Engineering a minibinder against a tRNA-uridine aminocarboxypropyltransferase

A site built largely from loops poses a mixed chemical problem. Exposed backbone groups need hydrogen-bond partners, prolines offer small nonpolar surfaces, and charged side chains must be compensated for any water they lose. An 80-residue minibinder faced such a site on the tRNA-uridine aminocarboxypropyltransferase of Piscirickettsiaceae.

Target sequence: MSRPVCPHCQRLQALCLCDALVSQSPEVRVLFLQHPLEQRHPKNTAWLTHLCLAGSRLEVGERFDPVTLQRWLCPAPGVQSVLLYPPDAAGGGPVWSGSENRQPHALSSLQLVVLDGTWKKTNRMIYQNPALQALPRYPLPEQGYSRYQIRQARQSHQRSTLEATVQALNALEQRPDGYADLLQVLEALQSQWQSHLPTSPAGRNPR

Starting binder sequence: QITKKELIEVKEKEEKVLYYNEKKKKQEVKEALVTQEVYDVIIGGKKYRLFIATFIDDNGKRVELKKQLIPIEVVKLLEQ

Co-folded model of the target and the binder:
């Protein structure tokens, strides 16, 4: 409470990004599950992405009450949740067959579940929540490689939560640039860091 | 098997449907009139809510989008 915080974007008032936010209404529902240690990270994109996506939900935790989590995963009758996560990671899981077979789906009956955290934190969230372990998984091309292969390739550019969500929504809704406006928020965040914030000299980004 | 089935609700709504276009050999999204039927059913002495959604495809055929059976206890939690 010692420094003022923007009540909407929840960043320090001096670092407010509300002017950069956009508003989009996805047909596919979005649930963000954010690791508690990511909540205050200054470069975290999950809350900002949530603010841009009307009807989305964001909840913070590592282990959730099973009844509560089930309510979030089935927010209305007929909604199928799919986890944005590699099928061969965190003990593995089923691939969402709707992305590969000819079964039709109403977009409003799909929910994309996005975990926000490092690889290690999200792995732990999956192991600690059986309902997450059981979800069918929706991989993206950049997330289609195993974690082992990515680590051996050394320098993979890890997608932010914002970027992963945009790519998944574009693919699921068959709109190649449908949610690209959210990338303006990421650009604004990156520009803010380049203009001299806590770990950098003024106007320069250290390596 | 179902030992009791009671229709609760029928709704129709225009929705965006992701489907496979056989001529283009790719998935597409289109606007379609979706019919949803809701039943209360008893199976093995237990109460469930059954949701069935269909739409009419490009060939005029009624196609099932979803058939879902939810325990009535879960339905009550969603309504609270």
């Amino acid at each position: 409470m010692s420094r003022p915080v923007c009540p909407h974007c929840q960043r320090l008032q001096a670092l407010c990004l509300c002017d950069a936010l956009v508003s989009q209404s996805p047909e596919v529902r979005v649930l963000f599950l954010q690791h508690p240690l990511e909540q205050r990270h200054p470069k975290n994109t999950a809350w900002l992405t949530h603010l841009c996506l009307a009807g989305s939900r964001l909840e913070v935790g590592e282990r959730f009450d099973p009844v509560t989590l089930q309510r979030w995963l089935c927010p209305a009758p007929g909604v199928q949740s799919v986890l944005l996560y590699p099928p061969d990671a965190a003990g593995g899981g089923p691939v969402w067959s709707g992305s590969e077979n000819r079964q039709p789906h109403a977009l409003s009956s799909l929910q994309l579940v996005v975990l926000d955290g490092t690889w290690k934190k999200t792995n732990r969230m999956i192991y600690q929540n059986p309902a997450l372990q059981a979800l069918p998984r929706y991989p993206l091309p950049e997330q289609g490689y195993s974690r082992y292969q990515i680590r051996q390739a050394r320098q993979s550019h890890q997608r932010s939560t914002l970027e992963a969500t945009v790519q998944a929504l574009n693919a699921l809704e068959q709109r190649p640039d449908g949610y690209a406006d959210l990338l303006q928020v990421l650009e604004a965040l990156q520009s803010q860091w380049q203009s001299h914030l806590p770990t950098s000299p003024a106007g320069r980004n250290p390596r | 098997q179902i030992t009791k089935k009671e229709l609760i609700e029928v709704k129709e709504k225009e929705e965006k449907v992701l489907y496979y276009n056989e001529k283009k050999k790719k998935q597409e999204v289109k606007e379609a009139l979706v019919t949803q039927e809701v039943y209360d059913v008893i199976i093995g002495g237990k109460k469930y809510r059954l949701f069935i959604a269909t739409f009419i495809d490009d060939n005029g055929k009624r196609v099932e989008l979803k058939k879902q059976l939810i325990p009535i206890e879960v339905v009550k939690l969603l309504e609270q």

All structures and binding effects described here were computed, and none was measured.

In the starting model, binder strand 1 paired with the backbone of target H105 and L107, while strands 3 and 4 met the target loops around P77 and P104. A script chose mutations in the binder, and each mutant was compared with the reference, the best design up to that point.

Mutant 1. E15R+E64F changed strand 1, where E15 hydrogen-bonded to target S108, and strand 4, where the backbone of E64 bonded to target Q103. The takeaway was that predicted binding deteriorated sharply. No reliable complex emerged, so neither the charge reversal nor the new ring could be singled out.

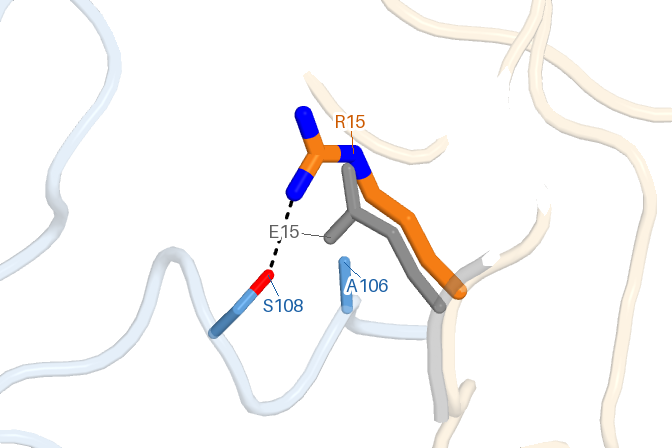
E15R is shown near target A106 and S108, with the old side chain gray, the new one orange and target residues blue. Only one of the repeated predictions is pictured each time, with dashes for its possible hydrogen bonds; the discussion ignores those that don't recur across predictions.

Mutant 2. V17S+E64N replaced V17, which grazed target P104, H105 and A106 from strand 1, and E64, the backbone partner of target Q103. For this pair, predicted binding was far lower. The binder could not be placed with confidence. Serine and asparagine favor strands less than valine does, so a weakened sheet was one possible cause.

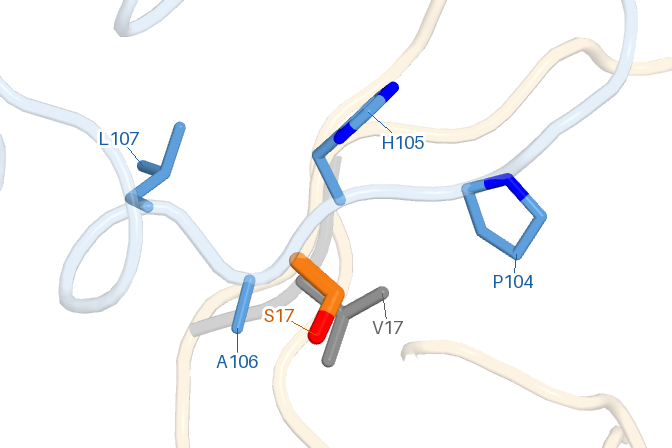
V17S is shown beside target P104, H105, A106 and L107.

Mutant 3. Y20E put an acid in strand 1 where tyrosine had rested against target R102. With Y20E in place, modelled binding fell. E20 formed a salt bridge with that arginine, while binder F55 lost contact with target P104. An exposed ion pair, competing with water, was probably worth less than a ring lying against the arginine.

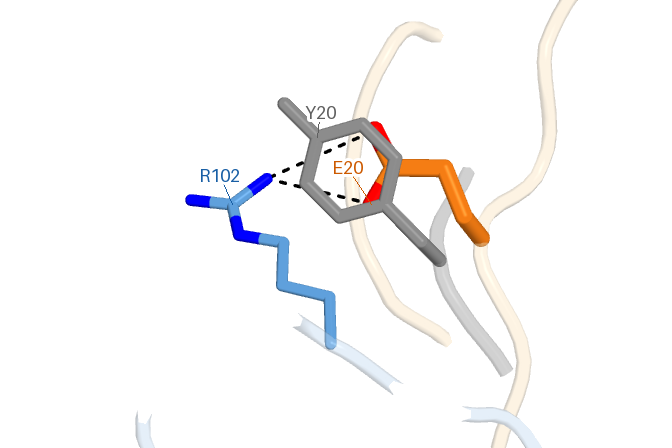
Y20E is shown with target R102.

Mutant 4. The binder was altered by E64L+L65H in strand 4, where E64 bonded through its backbone to target Q103 and L65 lay against target P104 and H105. Its predicted grip was greatly loosened, and no dependable binding mode remained. Polar histidine may have suited this patch poorly, although all the mutants lacking E64 had fared alike, leaving the blame unresolved.

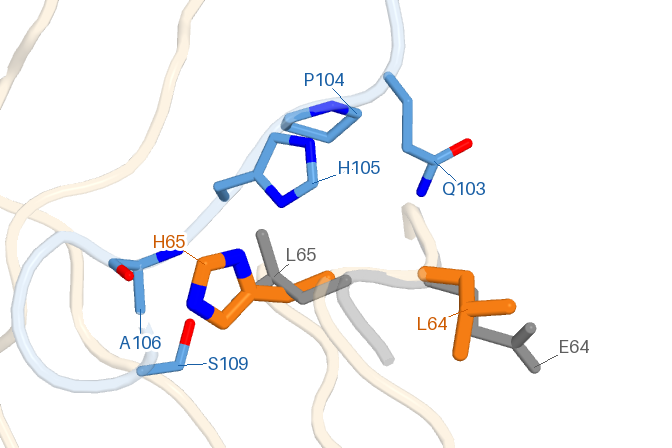
E64L+L65H is overlaid on the earlier design's pose, with target Q103, P104, H105, A106 and S109.

Mutant 5. L18F enlarged a strand 1 residue that paired with the backbone of target H105 and touched target Q174. The upshot was that computed binding deteriorated. F18 kept those interactions and added packing against target N101 and H105, but binder Y20 came away from target R102. The ring seemed to gain its contacts at a neighbor's expense.

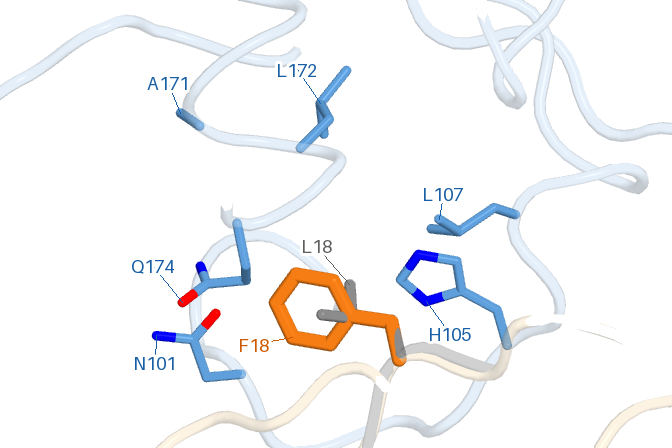
L18F is shown among target N101, H105, L107, A171, L172 and Q174.

Mutant 6. K16S shortened a strand 1 lysine that formed a salt bridge with target E27 and met target L107 through both side chain and backbone. For K16S, predicted binding was steady, and the reference was retained. Serine preserved the interactions with target L107 and hydrogen-bonded to target E27, which apparently made up for the ion pair.

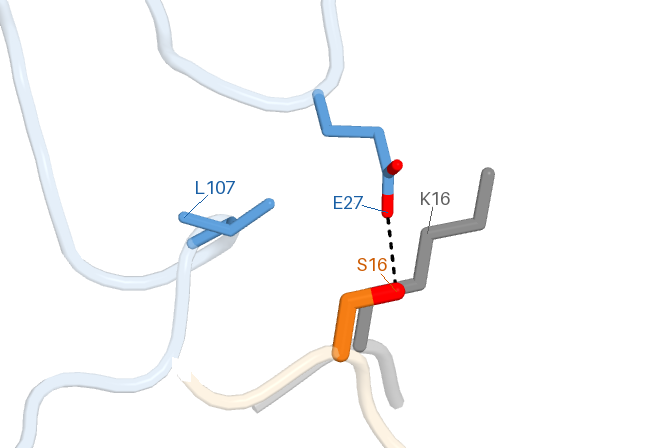
K16S is shown with target E27 and L107.

Mutant 7. K16G+F51W removed the same lysine side chain from target E27 and L107 and enlarged the strand 3 ring resting on target P77. With both in place, modelled binding stayed level, and neither was kept. The glycine backbone bonded to target E27 and L107, W51 still covered the proline, and binder E31 came close to the like-charged target E27. The mutations may have been individually neutral or may have offset each other.

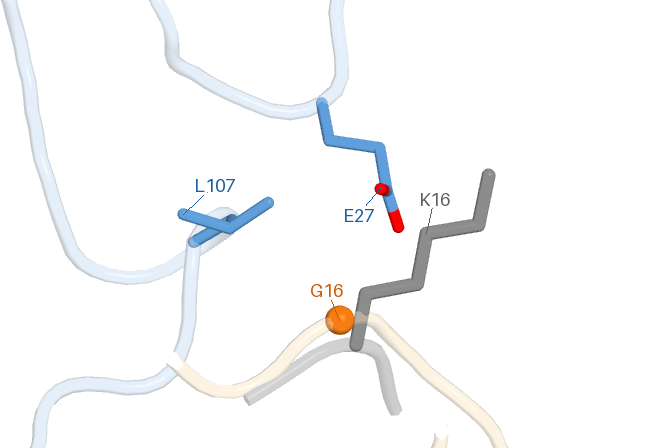
K16G is shown with target E27 and L107.

Mutant 8. The binder was altered by K16R+A53F, which exchanged the partner of target E27 and enlarged a strand 3 alanine that had no lasting target contact. Its predicted grip was thereby tightened, and this mutant became the reference. F53 settled against target P77 and G78. R16 kept the lysine's interactions and reached the backbone of target E173, but lay near the positive target R175. Either mutation could have supplied the gain.

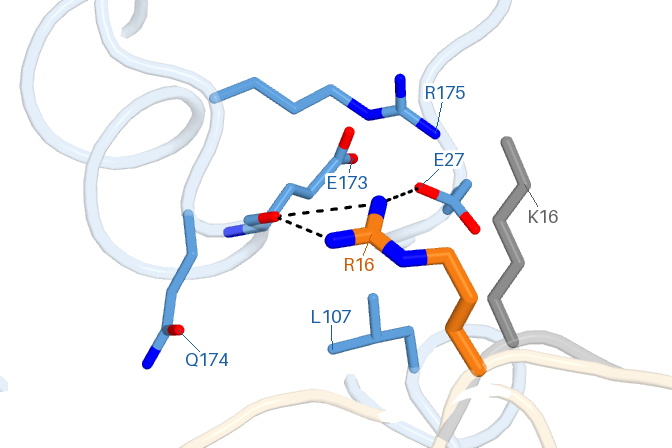
K16R is shown among target E27, L107, E173, Q174 and R175.

Mutant 9. R16K restored lysine in place of the arginine that engaged target E27, L107 and E173. The takeaway was that predicted binding improved, giving a new reference. Lysine retained the salt bridge and backbone pairing, and relief from repulsion by target R175 probably outweighed the lost bond to target E173. Only A53F now distinguished the reference from the start, so it deserved the credit for the gain, plausibly because its flat ring covered the target's proline and glycine.

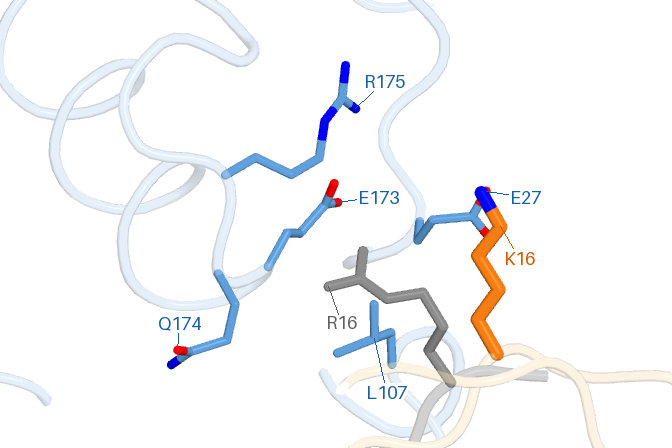
R16K is shown among target E27, L107, E173, Q174 and R175.

Mutant 10. F51Y+F55Y added hydroxyl groups to the strand 3 rings lying on target P77 and P104, respectively. For this pair, computed binding was higher, and both were carried forward. Each tyrosine stayed on its proline, while binder Q27 traded a hydrogen bond to the backbone of target S99 for one to target Q174. Tyrosine may suit partly exposed positions, but the contacts did not establish a cause or separate the mutations.

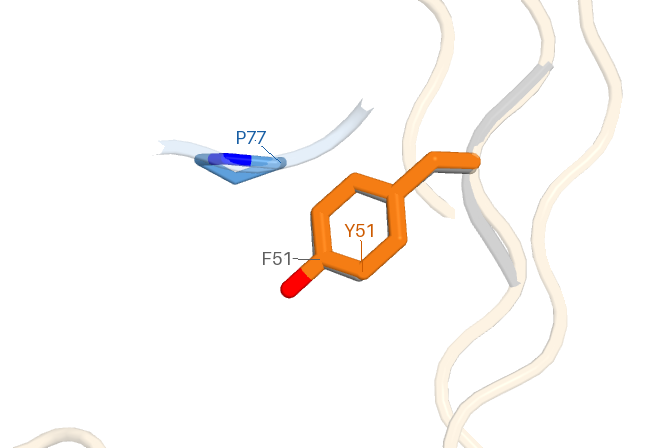
F51Y is shown with target P77.

Mutant 11. Y51F+I70M removed the hydroxyl from the ring on target P77 and replaced a strand 4 residue with no persistent target contact. With these in place, predicted binding stayed level, and the reference stood. F51 still covered the proline, and M70 only brushed target C74 and P77. The hydroxyl at position 51 thus seemed dispensable, unless methionine masked its loss.

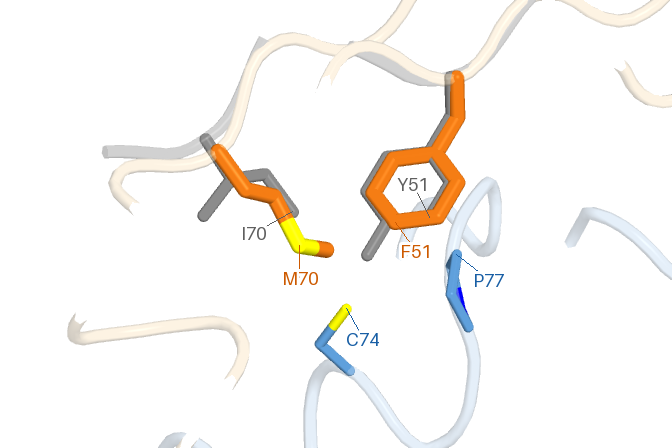
Y51F+I70M is shown with target C74 and P77.

Mutant 12. Strand 1 was altered by E15I+Y20R, replacing the hydrogen-bond partner of target S108 and the ring against target R102. The binder's modelled grip was greatly loosened. I15 now touched target A106, R20 lay against target N101, and the salt bridge from binder E22 to target R102 disappeared. Repulsion between the arginines was a plausible cause, though losing the bond to target S108 may also have mattered.

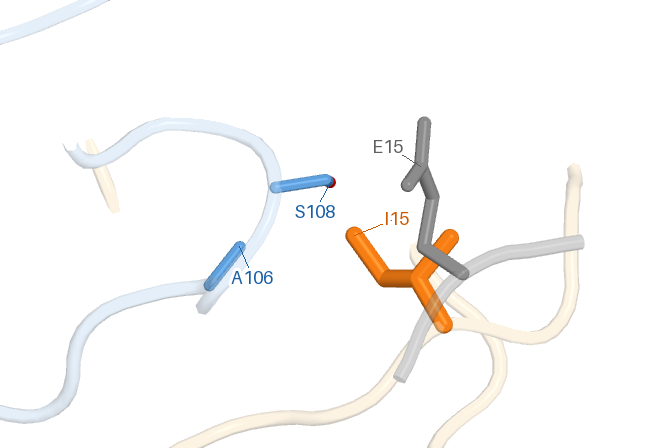
E15I is shown with target A106 and S108.

Mutant 13. I43V trimmed a strand 2 residue that made no regular contact with the target. The upshot was that predicted binding held steady, and the mutation was not adopted. Valine likewise stayed clear of the interface. Binder Q27 lost its bond to target Q174, suggesting that this bond contributed little.

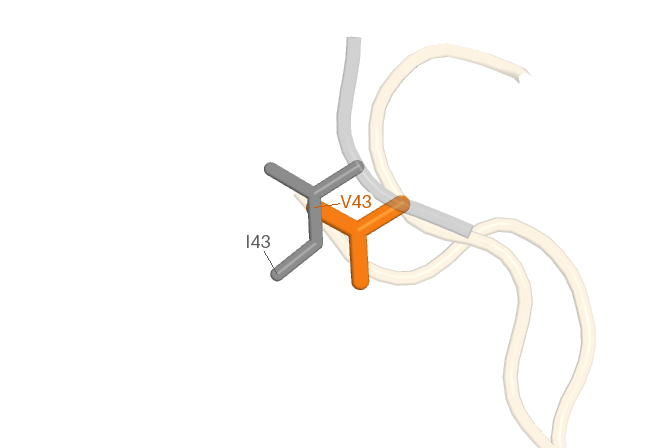
I43V is shown, with no target residue near enough to draw.

Mutant 14. K16H replaced the lysine that paired with target E27 and lay along target L107. For K16H, computed binding was lower. Histidine kept the packing and backbone pairing but offered target E27 only a hydrogen bond, and binder L18 lost its packing against target H105. Because serine had been tolerated earlier without a salt bridge, the ring's shape may have mattered more than the lost charge.

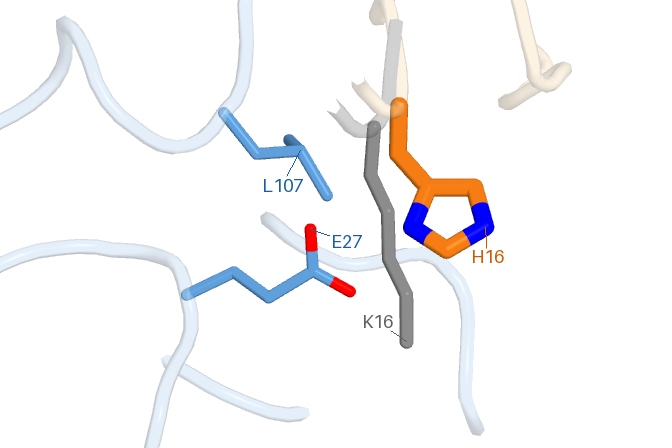
K16H is shown with target E27 and L107.

Mutant 15. K16G, now alone, removed the side chain that met target E27 and L107. With glycine in place, predicted binding fell. Its backbone bonded to both residues, but the packing and salt bridge vanished, and the side chain of binder L18 left target H105 and Q174. Glycine may have slackened the strand, a cost perhaps hidden in mutant 7 by F51W or the different background.

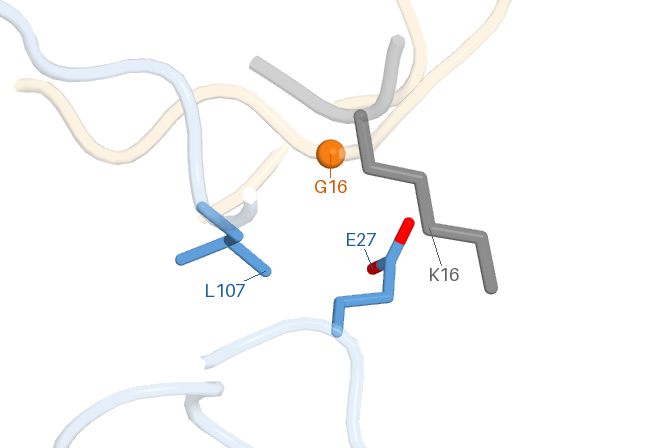
K16G is shown beside target E27 and L107.

Mutant 16. The binder was altered by Q36K, at a strand 2 position that only skimmed target P77. Its predicted grip was thereby loosened. K36 found no stable partner, and contacts shifted elsewhere, with binder K66 gaining a bond to target Q80 and binder L18 losing packing against target H105. These changes did not clearly explain the result.

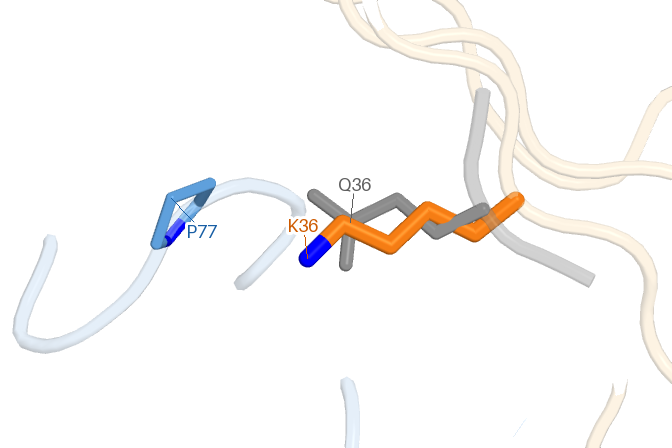
Q36K is shown with target P77.

Mutant 17. F53Q substituted a polar amide for the strand 3 ring covering target P77 and G78. The takeaway was that modelled binding deteriorated severely. Q53 hydrogen-bonded to target S109 instead, and binder Y20 and E22 both lost target R102. The new bond apparently could not replace the nonpolar cover, consistent with phenylalanine's earlier advantage over alanine.

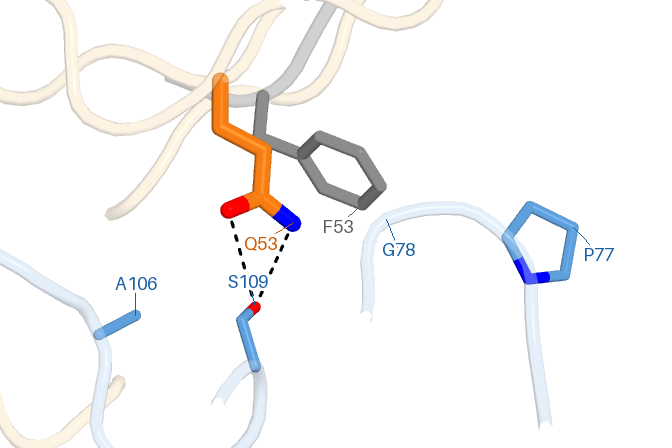
F53Q is shown among target P77, G78, A106 and S109.

Mutant 18. Q36N+Q80N shortened binder glutamines in strand 2 and at the C terminus, which lightly touched target P77 and R71, respectively. For this pair, predicted binding was steady, and the reference was unchanged. Neither asparagine held a target contact, so the original contacts were probably incidental.

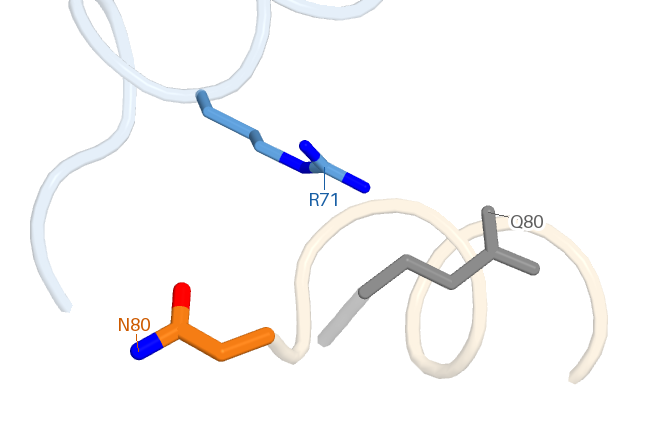
Q80N is shown with target R71.

The best design was mutant 10, which carried F51Y+A53F+F55Y relative to the start. It was predicted to bind far better than the starting binder, with a confidently modelled interface.

Final binder sequence: QITKKELIEVKEKEEKVLYYNEKKKKQEVKEALVTQEVYDVIIGGKKYRLYIFTYIDDNGKRVELKKQLIPIEVVKLLEQ

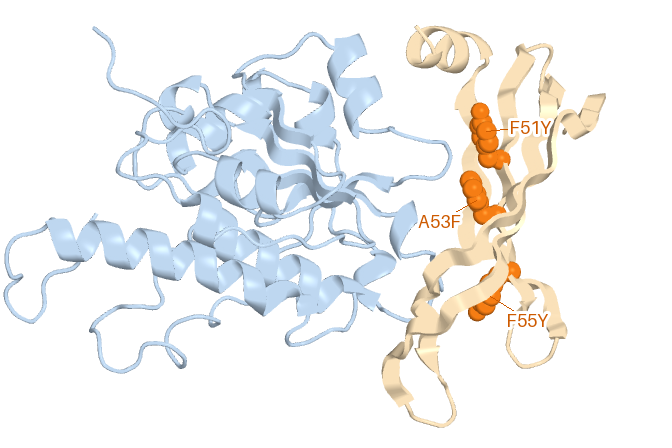
The final complex is shown with the target pale blue, the binder pale orange and the side chains changed by F51Y+A53F+F55Y as orange spheres.

The predictions favored a row of aromatic side chains on binder strand 3, facing the target's prolines. The clearest preference was for phenylalanine at position 53, over target P77 and G78. Tyrosines at 51 and 55 helped as a pair, although position 51 appeared to accept other rings. On strand 1, the models favored backbone pairing with target H105 and L107, leucine at 18, tyrosine at 20 against target R102, and lysine at 16 beside target E27, with serine tolerated there in the starting design.

The favored interface also retained binder E22 as the salt-bridge partner of target R102. Binder E15, V17, E64 and L65 seemed worth preserving, though they were changed only in double mutants. The changes to avoid were a polar amide at 53, a charge at 20, a bulky ring at 18, histidine or glycine at 16, and lysine at 36.